# Designing a minibinder against a bacterial Holliday junction resolvase

A site that mixes charged, polar and nonpolar groups poses a problem of exchange: whatever a binder covers must give up its water, and the new contacts have to repay that cost. Here the site lay on a bacterial Holliday junction resolvase, an enzyme that cuts four-way DNA junctions, and the binder was a miniprotein of 66 residues. All interfaces were generated by a model, and the effects on binding were predicted from them rather than measured.

Target sequence: MVNGKQKGSAGERELAGKLREHGFTARRSQQFCGAAGDSDVLCTELAEYHIECKRVEKLNVDNAMDQSLRDCKDKTPIVCHRRNHKPWLVTMYLEDWLKLVKNER

Starting binder sequence: MKVGELSKDGVTIDIIESEDENDKIIYFLDAKYRGKLLFPRGPYKTLKEATEQAPILLKRVVKMMQ

Predicted structure:
Amino acid sequence: MVNGKQKGSAGERELAGKLREHGFTARRSQQFCGAAGDSDVLCTELAEYHIECKRVEKLNVDNAMDQSLRDCKDKTPIVCHRRNHKPWLVTMYLEDWLKLVKNER
Amino acid sequence: MKVGELSKDGVTIDIIESEDENDKIIYFLDAKYRGKLLFPRGPYKTLKEATEQAPILLKRVVKMMQ
Repeated sequence: MVNGKQKGSAGERELAGKLREHGFTARRSQQFCGAAGDSDVLCTELAEYHIECKRVEKLNVDNAMDQSLRDCKDKTPIVCHRRNHKPWLVTMYLEDWLKLVKNER
Repeated sequence: MKVGELSKDGVTIDIIESEDENDKIIYFLDAKYRGKLLFPRGPYKTLKEATEQAPILLKRVVKMMQ
């Protein structure tokens, strides 16, 4: 497999492409073009979320959410993740998901 | 990769060269205010298109931040 830098970038491009298929304005974050700690994928319509992207076969979901929480500042931390031959999944804290379900706004 | 920028009144529009999922070159405009990213805009298939849209976006965002 290619080095870890190339693999990580490929996953972010894949996620951004998936979001664009659904009509979102999205691109991979290019860390040299922005501040450290930005989402792995930038998406205009999901600006309230901090997106960590994990394209791996074995995910430690707790570690991934901890990373997202550490970097999210005032945004809602989420992890978008995918294994080969499986759909993209999103993981978020239950409390955040319940807020969406309740539509408390 | 940042390949250009325009600025006015604390707003910056960065022209970003990026790649799609097939590793094909595409461009975005990143709207920033006082160094903080507001949103990307795009994609644009060519640098020419992105460069033509950058001043239009700059004017719009400057007005938005007034």

In each trial, a script made a pair of substitutions in the incumbent, the best design up to that point.

## Strand 4 and the other strands of the binder

Trial 1 combined Asp20Glu in the binder's strand 2 with Leu37Val in strand 4. The starting design had no reliable placement on the target, so neither old residue had contacts to describe. Computed binding went down, and the starting design was kept. The variant could not be placed either, which left the loss unexplained.

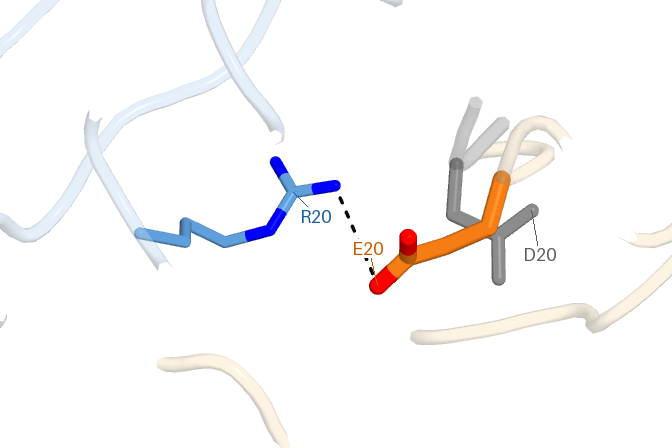
The binder's Asp20Glu is shown with target Arg20, with the old side chain in gray, the new one in orange and the target residue in blue. Dashes in these pictures mark polar contacts in a single prediction; the discussion ignores those that don't recur across predictions.

Trial 2 made Leu37Phe and Arg41Ala, both in strand 4, again with no known contacts for the old residues. The pair was expected to help and became the incumbent. The binder now took a defined position, with its Phe37 against target Gly34, Ala35 and Leu42 and its Ala41 grazing target Thr25. The ring may have supplied useful nonpolar surface, or removing an arginine may have eased repulsion from this arginine-rich site.

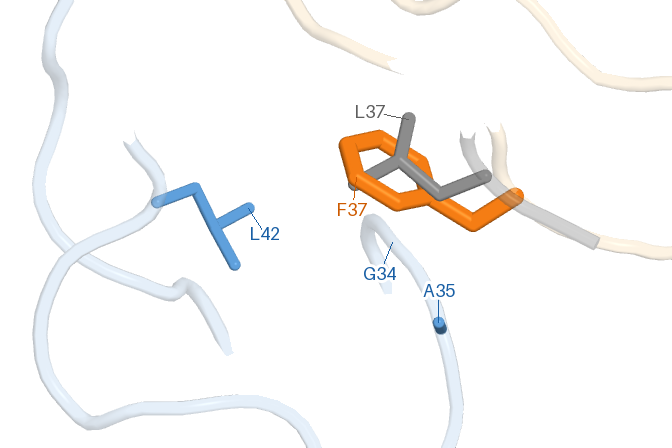
Leu37Phe is shown with target Gly34, Ala35 and Leu42.

Trial 3 paired Asp23Glu in strand 3 with Pro40Ile in strand 4. The binder's Asp23 had only just reached target Arg13, while its Pro40 rested on target Leu42 and Thr44 and made a backbone hydrogen bond to the latter. The result was a large predicted loss, and the incumbent stayed. With no dependable arrangement for the variant, the contacts offered no explanation.

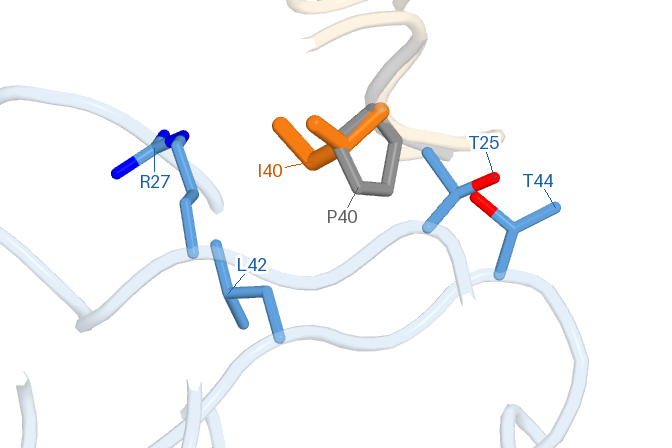
Pro40Ile is laid onto the earlier design's pose, beside target Thr25, Arg27, Leu42 and Thr44.

## Strands 2 and 3 along the target's surface

Trial 4 made Ile16Tyr and Phe37Leu. The binder's Ile16, in strand 2, had lain against target Arg27 and Cys33, and its Phe37 against target Gly34, Ala35 and Leu42. Computed binding fell sharply, and the pair was dropped. The variant had no clear position on the target. Tyrosine may have been too bulky for the space isoleucine filled, although its effect could not be separated from the change at position 37.

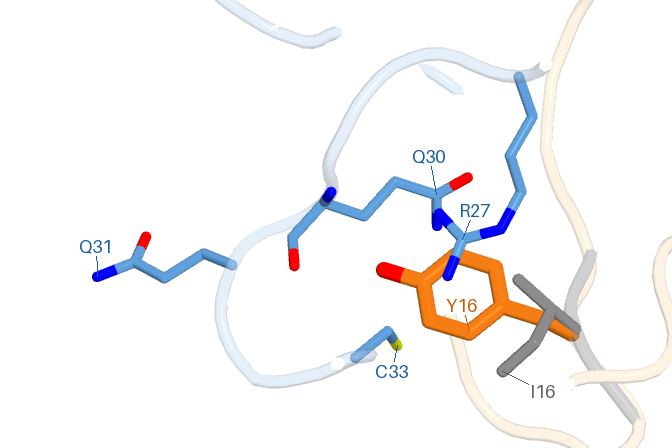
Ile16Tyr is overlaid on the earlier design's pose, with target Arg27, Gln30, Gln31 and Cys33.

Trial 5 introduced Glu17Gln in strand 2 and Thr51Ser in the binder's helix. Glu17 had made a backbone hydrogen bond to target Gln30, and Thr51 had no lasting contact. Predicted binding was about unchanged, so neither substitution was kept. Gln17 preserved the hydrogen bond, and Ser51 found no partner. A bond made through the backbone probably depended little on whether the side chain ended in an acid or an amide.

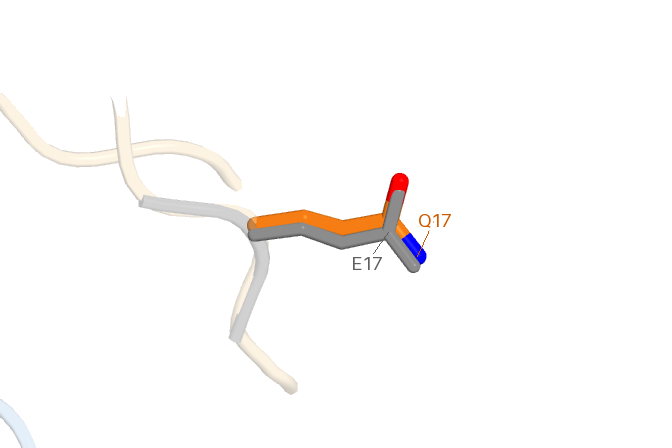
Glu17Gln is shown with no target residue close enough to draw.

Trial 6 replaced two of the binder's phenylalanines through Phe28Gln and Phe37His. Phe28, in strand 3, had covered target Arg20, Ala26 and Arg27, while Phe37 had met target Gly34, Ala35 and Leu42. These substitutions were expected to hurt badly and were discarded. The model could no longer place the binder reliably. Both replacements were more polar and plausibly made poorer partners for alanine, leucine and the hydrocarbon stems of arginines.

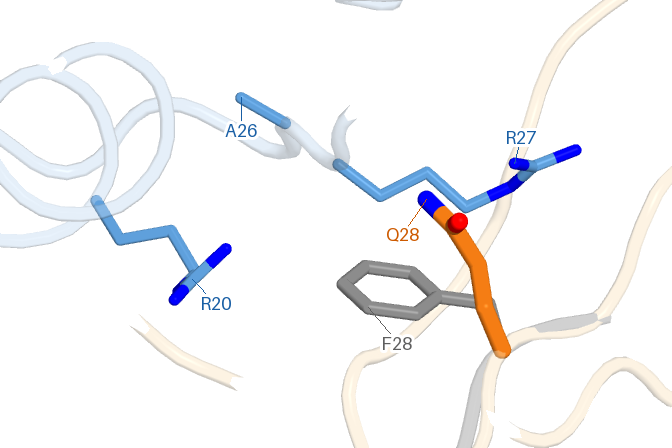
Phe28Gln is laid onto the earlier design's pose, next to target Arg20, Ala26 and Arg27.

Trial 7 brought Glu17Gln and Asp23Glu together. The binder's Glu17 had held its backbone hydrogen bond to target Gln30, and its Asp23 had brushed target Arg13. Computed binding went up, and both substitutions were carried forward. Gln17 retained the backbone bond, and Glu23 formed a salt bridge with target Arg13. Glutamate's extra methylene probably brought the charge within reach. Since Glu17Gln had been part of a neutral pair in trial 5, the bridge was the likelier source of the gain.

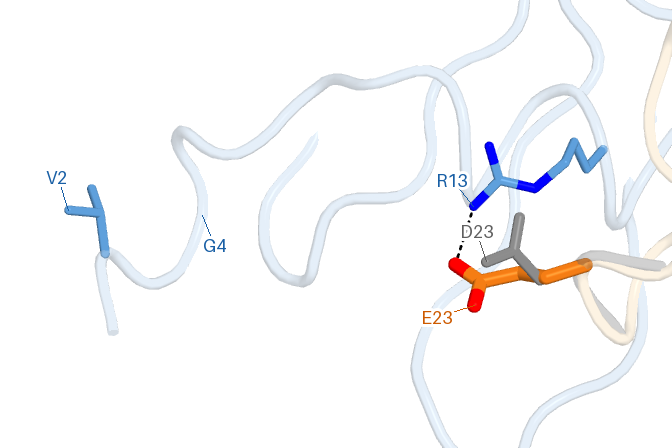
Asp23Glu is shown with target Val2, Gly4 and Arg13.

## The patch around target Leu42

Trial 8 combined Phe37Leu and Pro40Ile in strand 4. In this incumbent, Phe37 touched only target Leu42, and Pro40 sat on target Leu42 and Thr44, with its backbone bond to Thr44. A large predicted gain made this variant the new incumbent. Leu37 still met target Leu42. Ile40 kept the backbone bond and spread across target Thr25, Ala26, Arg27 and Leu42, suggesting that its branched side chain covered the patch more fully than proline had.

Both substitutions had, however, been part of large predicted losses, in trials 3 and 4. The new incumbent differed from the trial 3 variant only in having Gln17 and Leu37, so the value of Ile40 apparently depended on the surrounding sequence. The contacts did not reveal how.

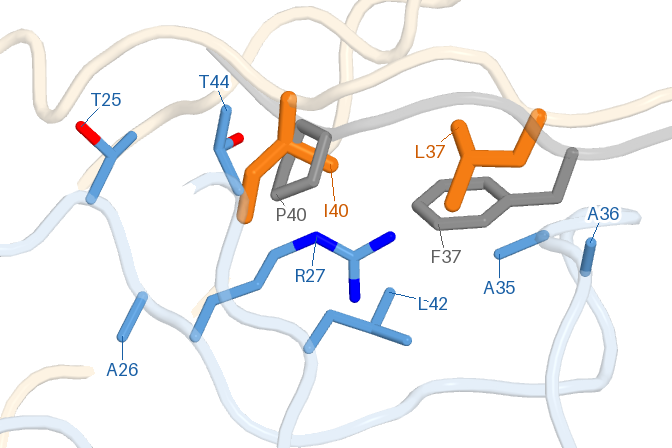
Pro40Ile and Phe37Leu are shown with target Thr25, Ala26, Arg27, Ala35, Ala36, Leu42 and Thr44.

## The binder's helix, loop and first two strands

Trial 9 made Thr12Ala in strand 2 and Thr51Ser in the helix. Neither threonine had touched the target consistently. Computed binding held roughly level, and the incumbent was retained. The smaller replacements also lacked stable contacts, which probably explained their lack of effect.

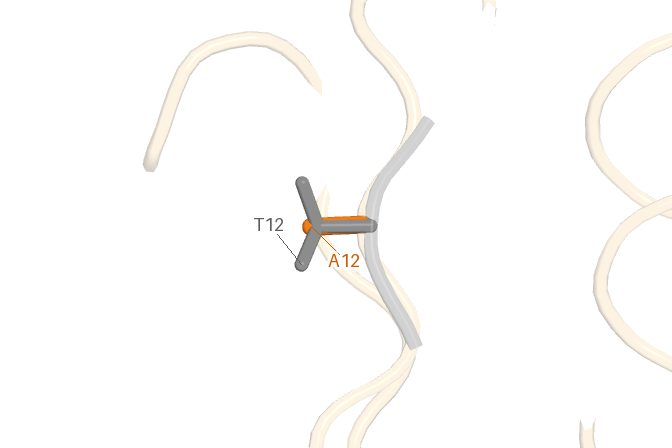
Thr12Ala appears without target residues, none being near enough to draw.

Trial 10 joined Lys45Tyr, in a binder loop, to Thr51Ser. Neither old residue had a regular partner on the target. There was no appreciable predicted gain or loss, and the pair was not adopted. Tyr45 and Ser51 found no partners either, so the added ring presumably had nothing to cover.

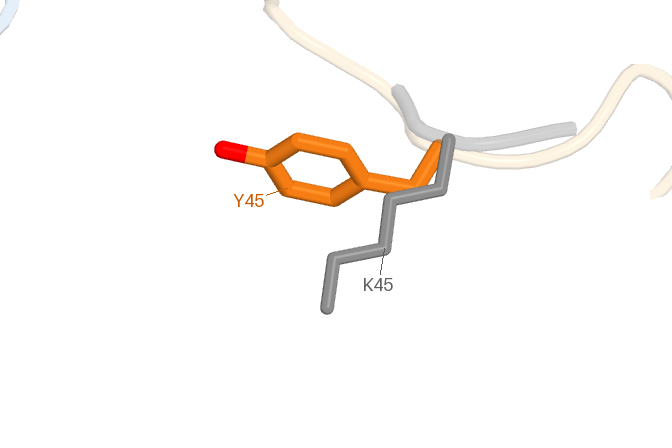
Lys45Tyr is shown with no target residue in drawing range.

Trial 11 tested Ser7Thr in strand 1 alongside Lys45Tyr, again replacing residues with no persistent contact. The pair was expected neither to help nor to hurt, and the incumbent stood. Thr7 and Tyr45 remained unengaged, consistent with both positions lying outside the interface.

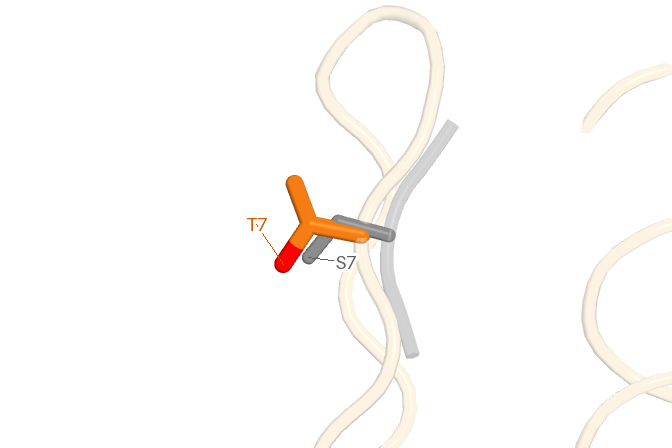
Ser7Thr is shown alone, with no target residue close enough to include.

## Binder residues facing the target's arginines and Gln30

Trial 12 made Gln17His and Ser18Gly in strand 2. Both old residues had hydrogen-bonded to target Gln30, Gln17 through the backbone. Computed binding declined, and the variant was set aside. His17 kept the backbone bond, but Gly18 only skimmed target Gln30, and the binder's Glu19 lost its salt bridge with target Arg28. Glycine lacks serine's hydroxyl and makes a strand more flexible, which could account for both losses, though histidine may also have contributed.

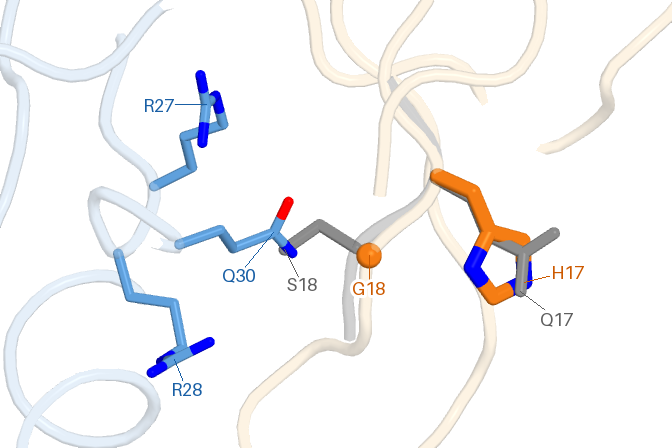
Ser18Gly and Gln17His are shown with target Arg27, Arg28 and Gln30.

Trial 13 introduced Asp20Leu and Glu23Lys. The binder's Asp20 had lightly touched target Arg13 and Arg20, and its Glu23 had formed the salt bridge with Arg13. The predicted loss was large, and neither substitution was kept. No trustworthy complex emerged. Removing two acids and adding a positive charge beside the target's arginines probably turned attraction into repulsion.

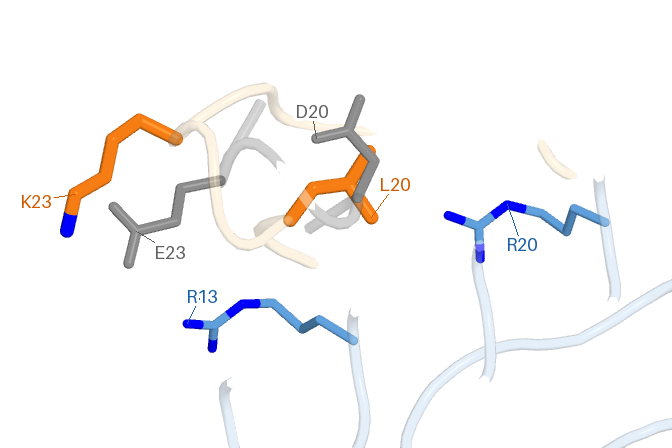
Asp20Leu and Glu23Lys are laid onto the earlier design's pose, with target Arg13 and Arg20.

Trial 14 paired Glu21Asp, in a binder loop, with Glu23Arg. The binder's Glu21 had bridged to target Arg20 while lying near the target's own Glu21, and its Glu23 had bridged to target Arg13. The pair was expected to hurt, so the incumbent remained. Asp21 lost its bridge but stayed near the target's acid, and Arg23 lay against the like-charged target Arg13. The binder's Glu19 switched from target Arg28 to Arg13. Shorter reach at position 21 and reversed charge at position 23 were both plausible causes.

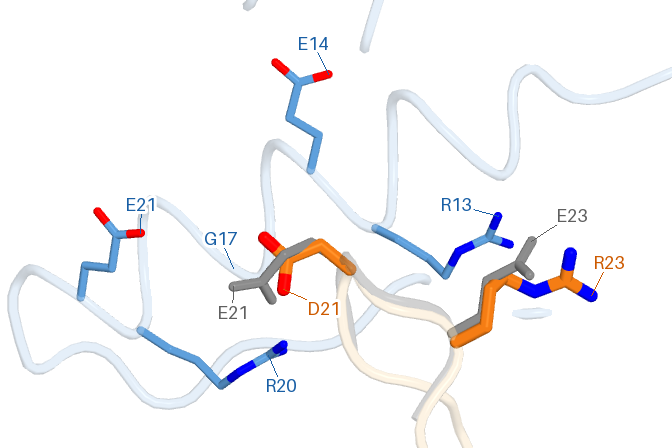
Glu21Asp and Glu23Arg are shown with target Arg13, Glu14, Gly17, Arg20 and Glu21.

Trial 15 combined Ser18Asp and Ile40Leu. The binder's Ser18 had hydrogen-bonded to target Gln30, and its Ile40 had covered target Thr25, Ala26, Arg27 and Leu42, with a backbone bond to Thr44. Computed binding went down, and the pair was rejected.

Asp18 kept the bond to target Gln30 and gained a salt bridge with target Arg28, while the binder's Glu19 left that arginine for target Arg13. The binder's Met1 added a backbone bond to target Gln30. Leu40 retained the other contacts of isoleucine but no longer met target Arg27. The new polar contacts may have failed to offset a poorer fit at position 40, although neither substitution was tested alone.

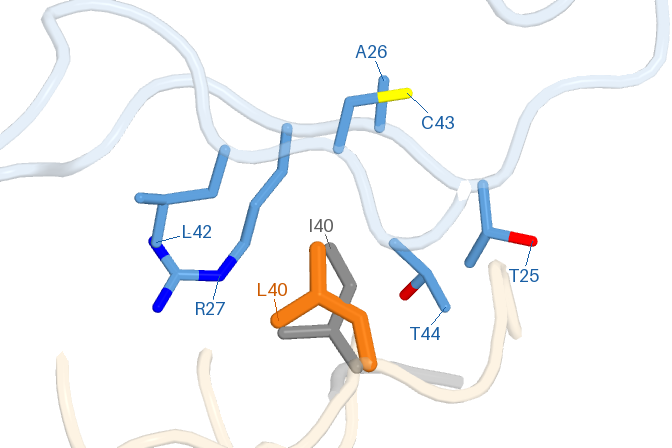
Ile40Leu is shown with target Thr25, Ala26, Arg27, Leu42, Cys43 and Thr44.

Trial 16 made Glu19Lys and Asp20Arg in strand 2. The binder's Glu19 had formed a salt bridge with target Arg28, and its Asp20 had made glancing contact with target Arg13 and Arg20. Computed binding dropped steeply, leaving the incumbent in place. The variant had no convincing position on the target, most likely because two positive side chains had replaced acids that faced arginines.

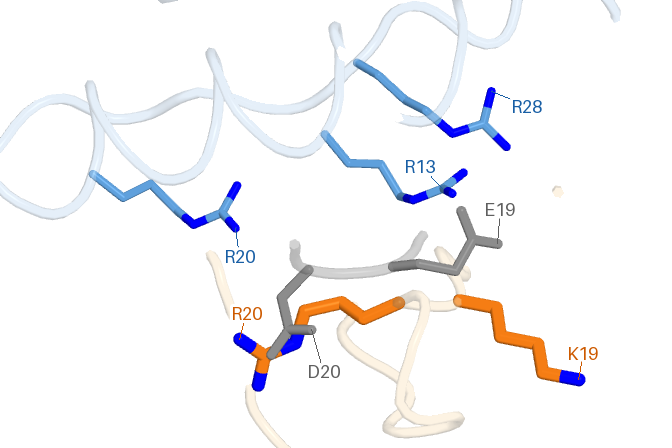
Asp20Arg and Glu19Lys are overlaid on the earlier design's pose, with target Arg13, Arg20 and Arg28.

## The interface as a whole

The best design was that of trial 8, with a confidently modelled interface and a large predicted gain over the start. It carried Glu17Gln, Asp23Glu, Pro40Ile and Arg41Ala, and position 37 had returned to its original leucine.

Final binder sequence: MKVGELSKDGVTIDIIQSEDENEKIIYFLDAKYRGKLLFIAGPYKTLKEATEQAPILLKRVVKMMQ

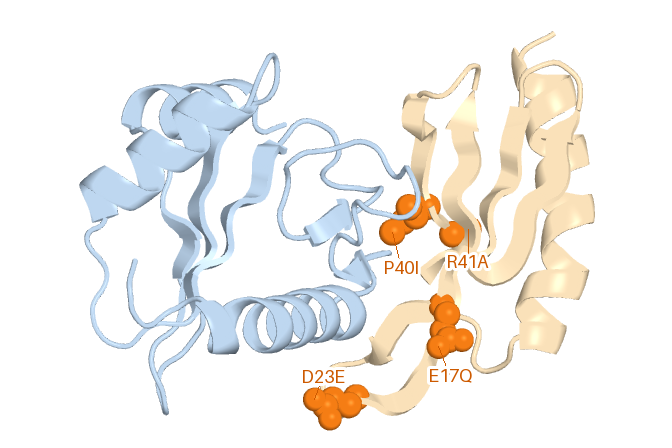
The whole final complex is shown with the target in pale blue, the binder in pale orange and the side chains that differ from the start as orange spheres.

The predictions favored nonpolar cover for the target's strands and adjoining loop residues. The binder's Ile40 spanned target Thr25, Ala26, Arg27 and Leu42, accompanied by Leu37 on target Leu42. Its Phe28 lay on target Ala26 and Arg27, its Ile16 on Arg27, its Phe39 on Thr44 and its Pro43 on Arg20. Hydrogen bonds ran from the binder's backbone at positions 17 and 40 to target Gln30 and Thr44, respectively, and from its Ser18 to target Gln30.

Around that patch, the predictions favored acids able to reach the target's arginines: binder Glu19 for Arg28, Glu21 for Arg20, Glu23 for Arg13 and Asp30 for Arg27. Positions 30, 39 and 43 were never varied, and the substitutions at 7, 12, 45 and 51 made little computed difference.

The clearest thing to avoid was positive charge at binder positions 19, 20 and 23. Predicted losses also accompanied tyrosine at 16, glycine or aspartate at 18, a shorter acid at 21, polar side chains at 28 and 37, and leucine at 40. Each was tested as half of a pair, so these cautions may depend on the rest of the sequence.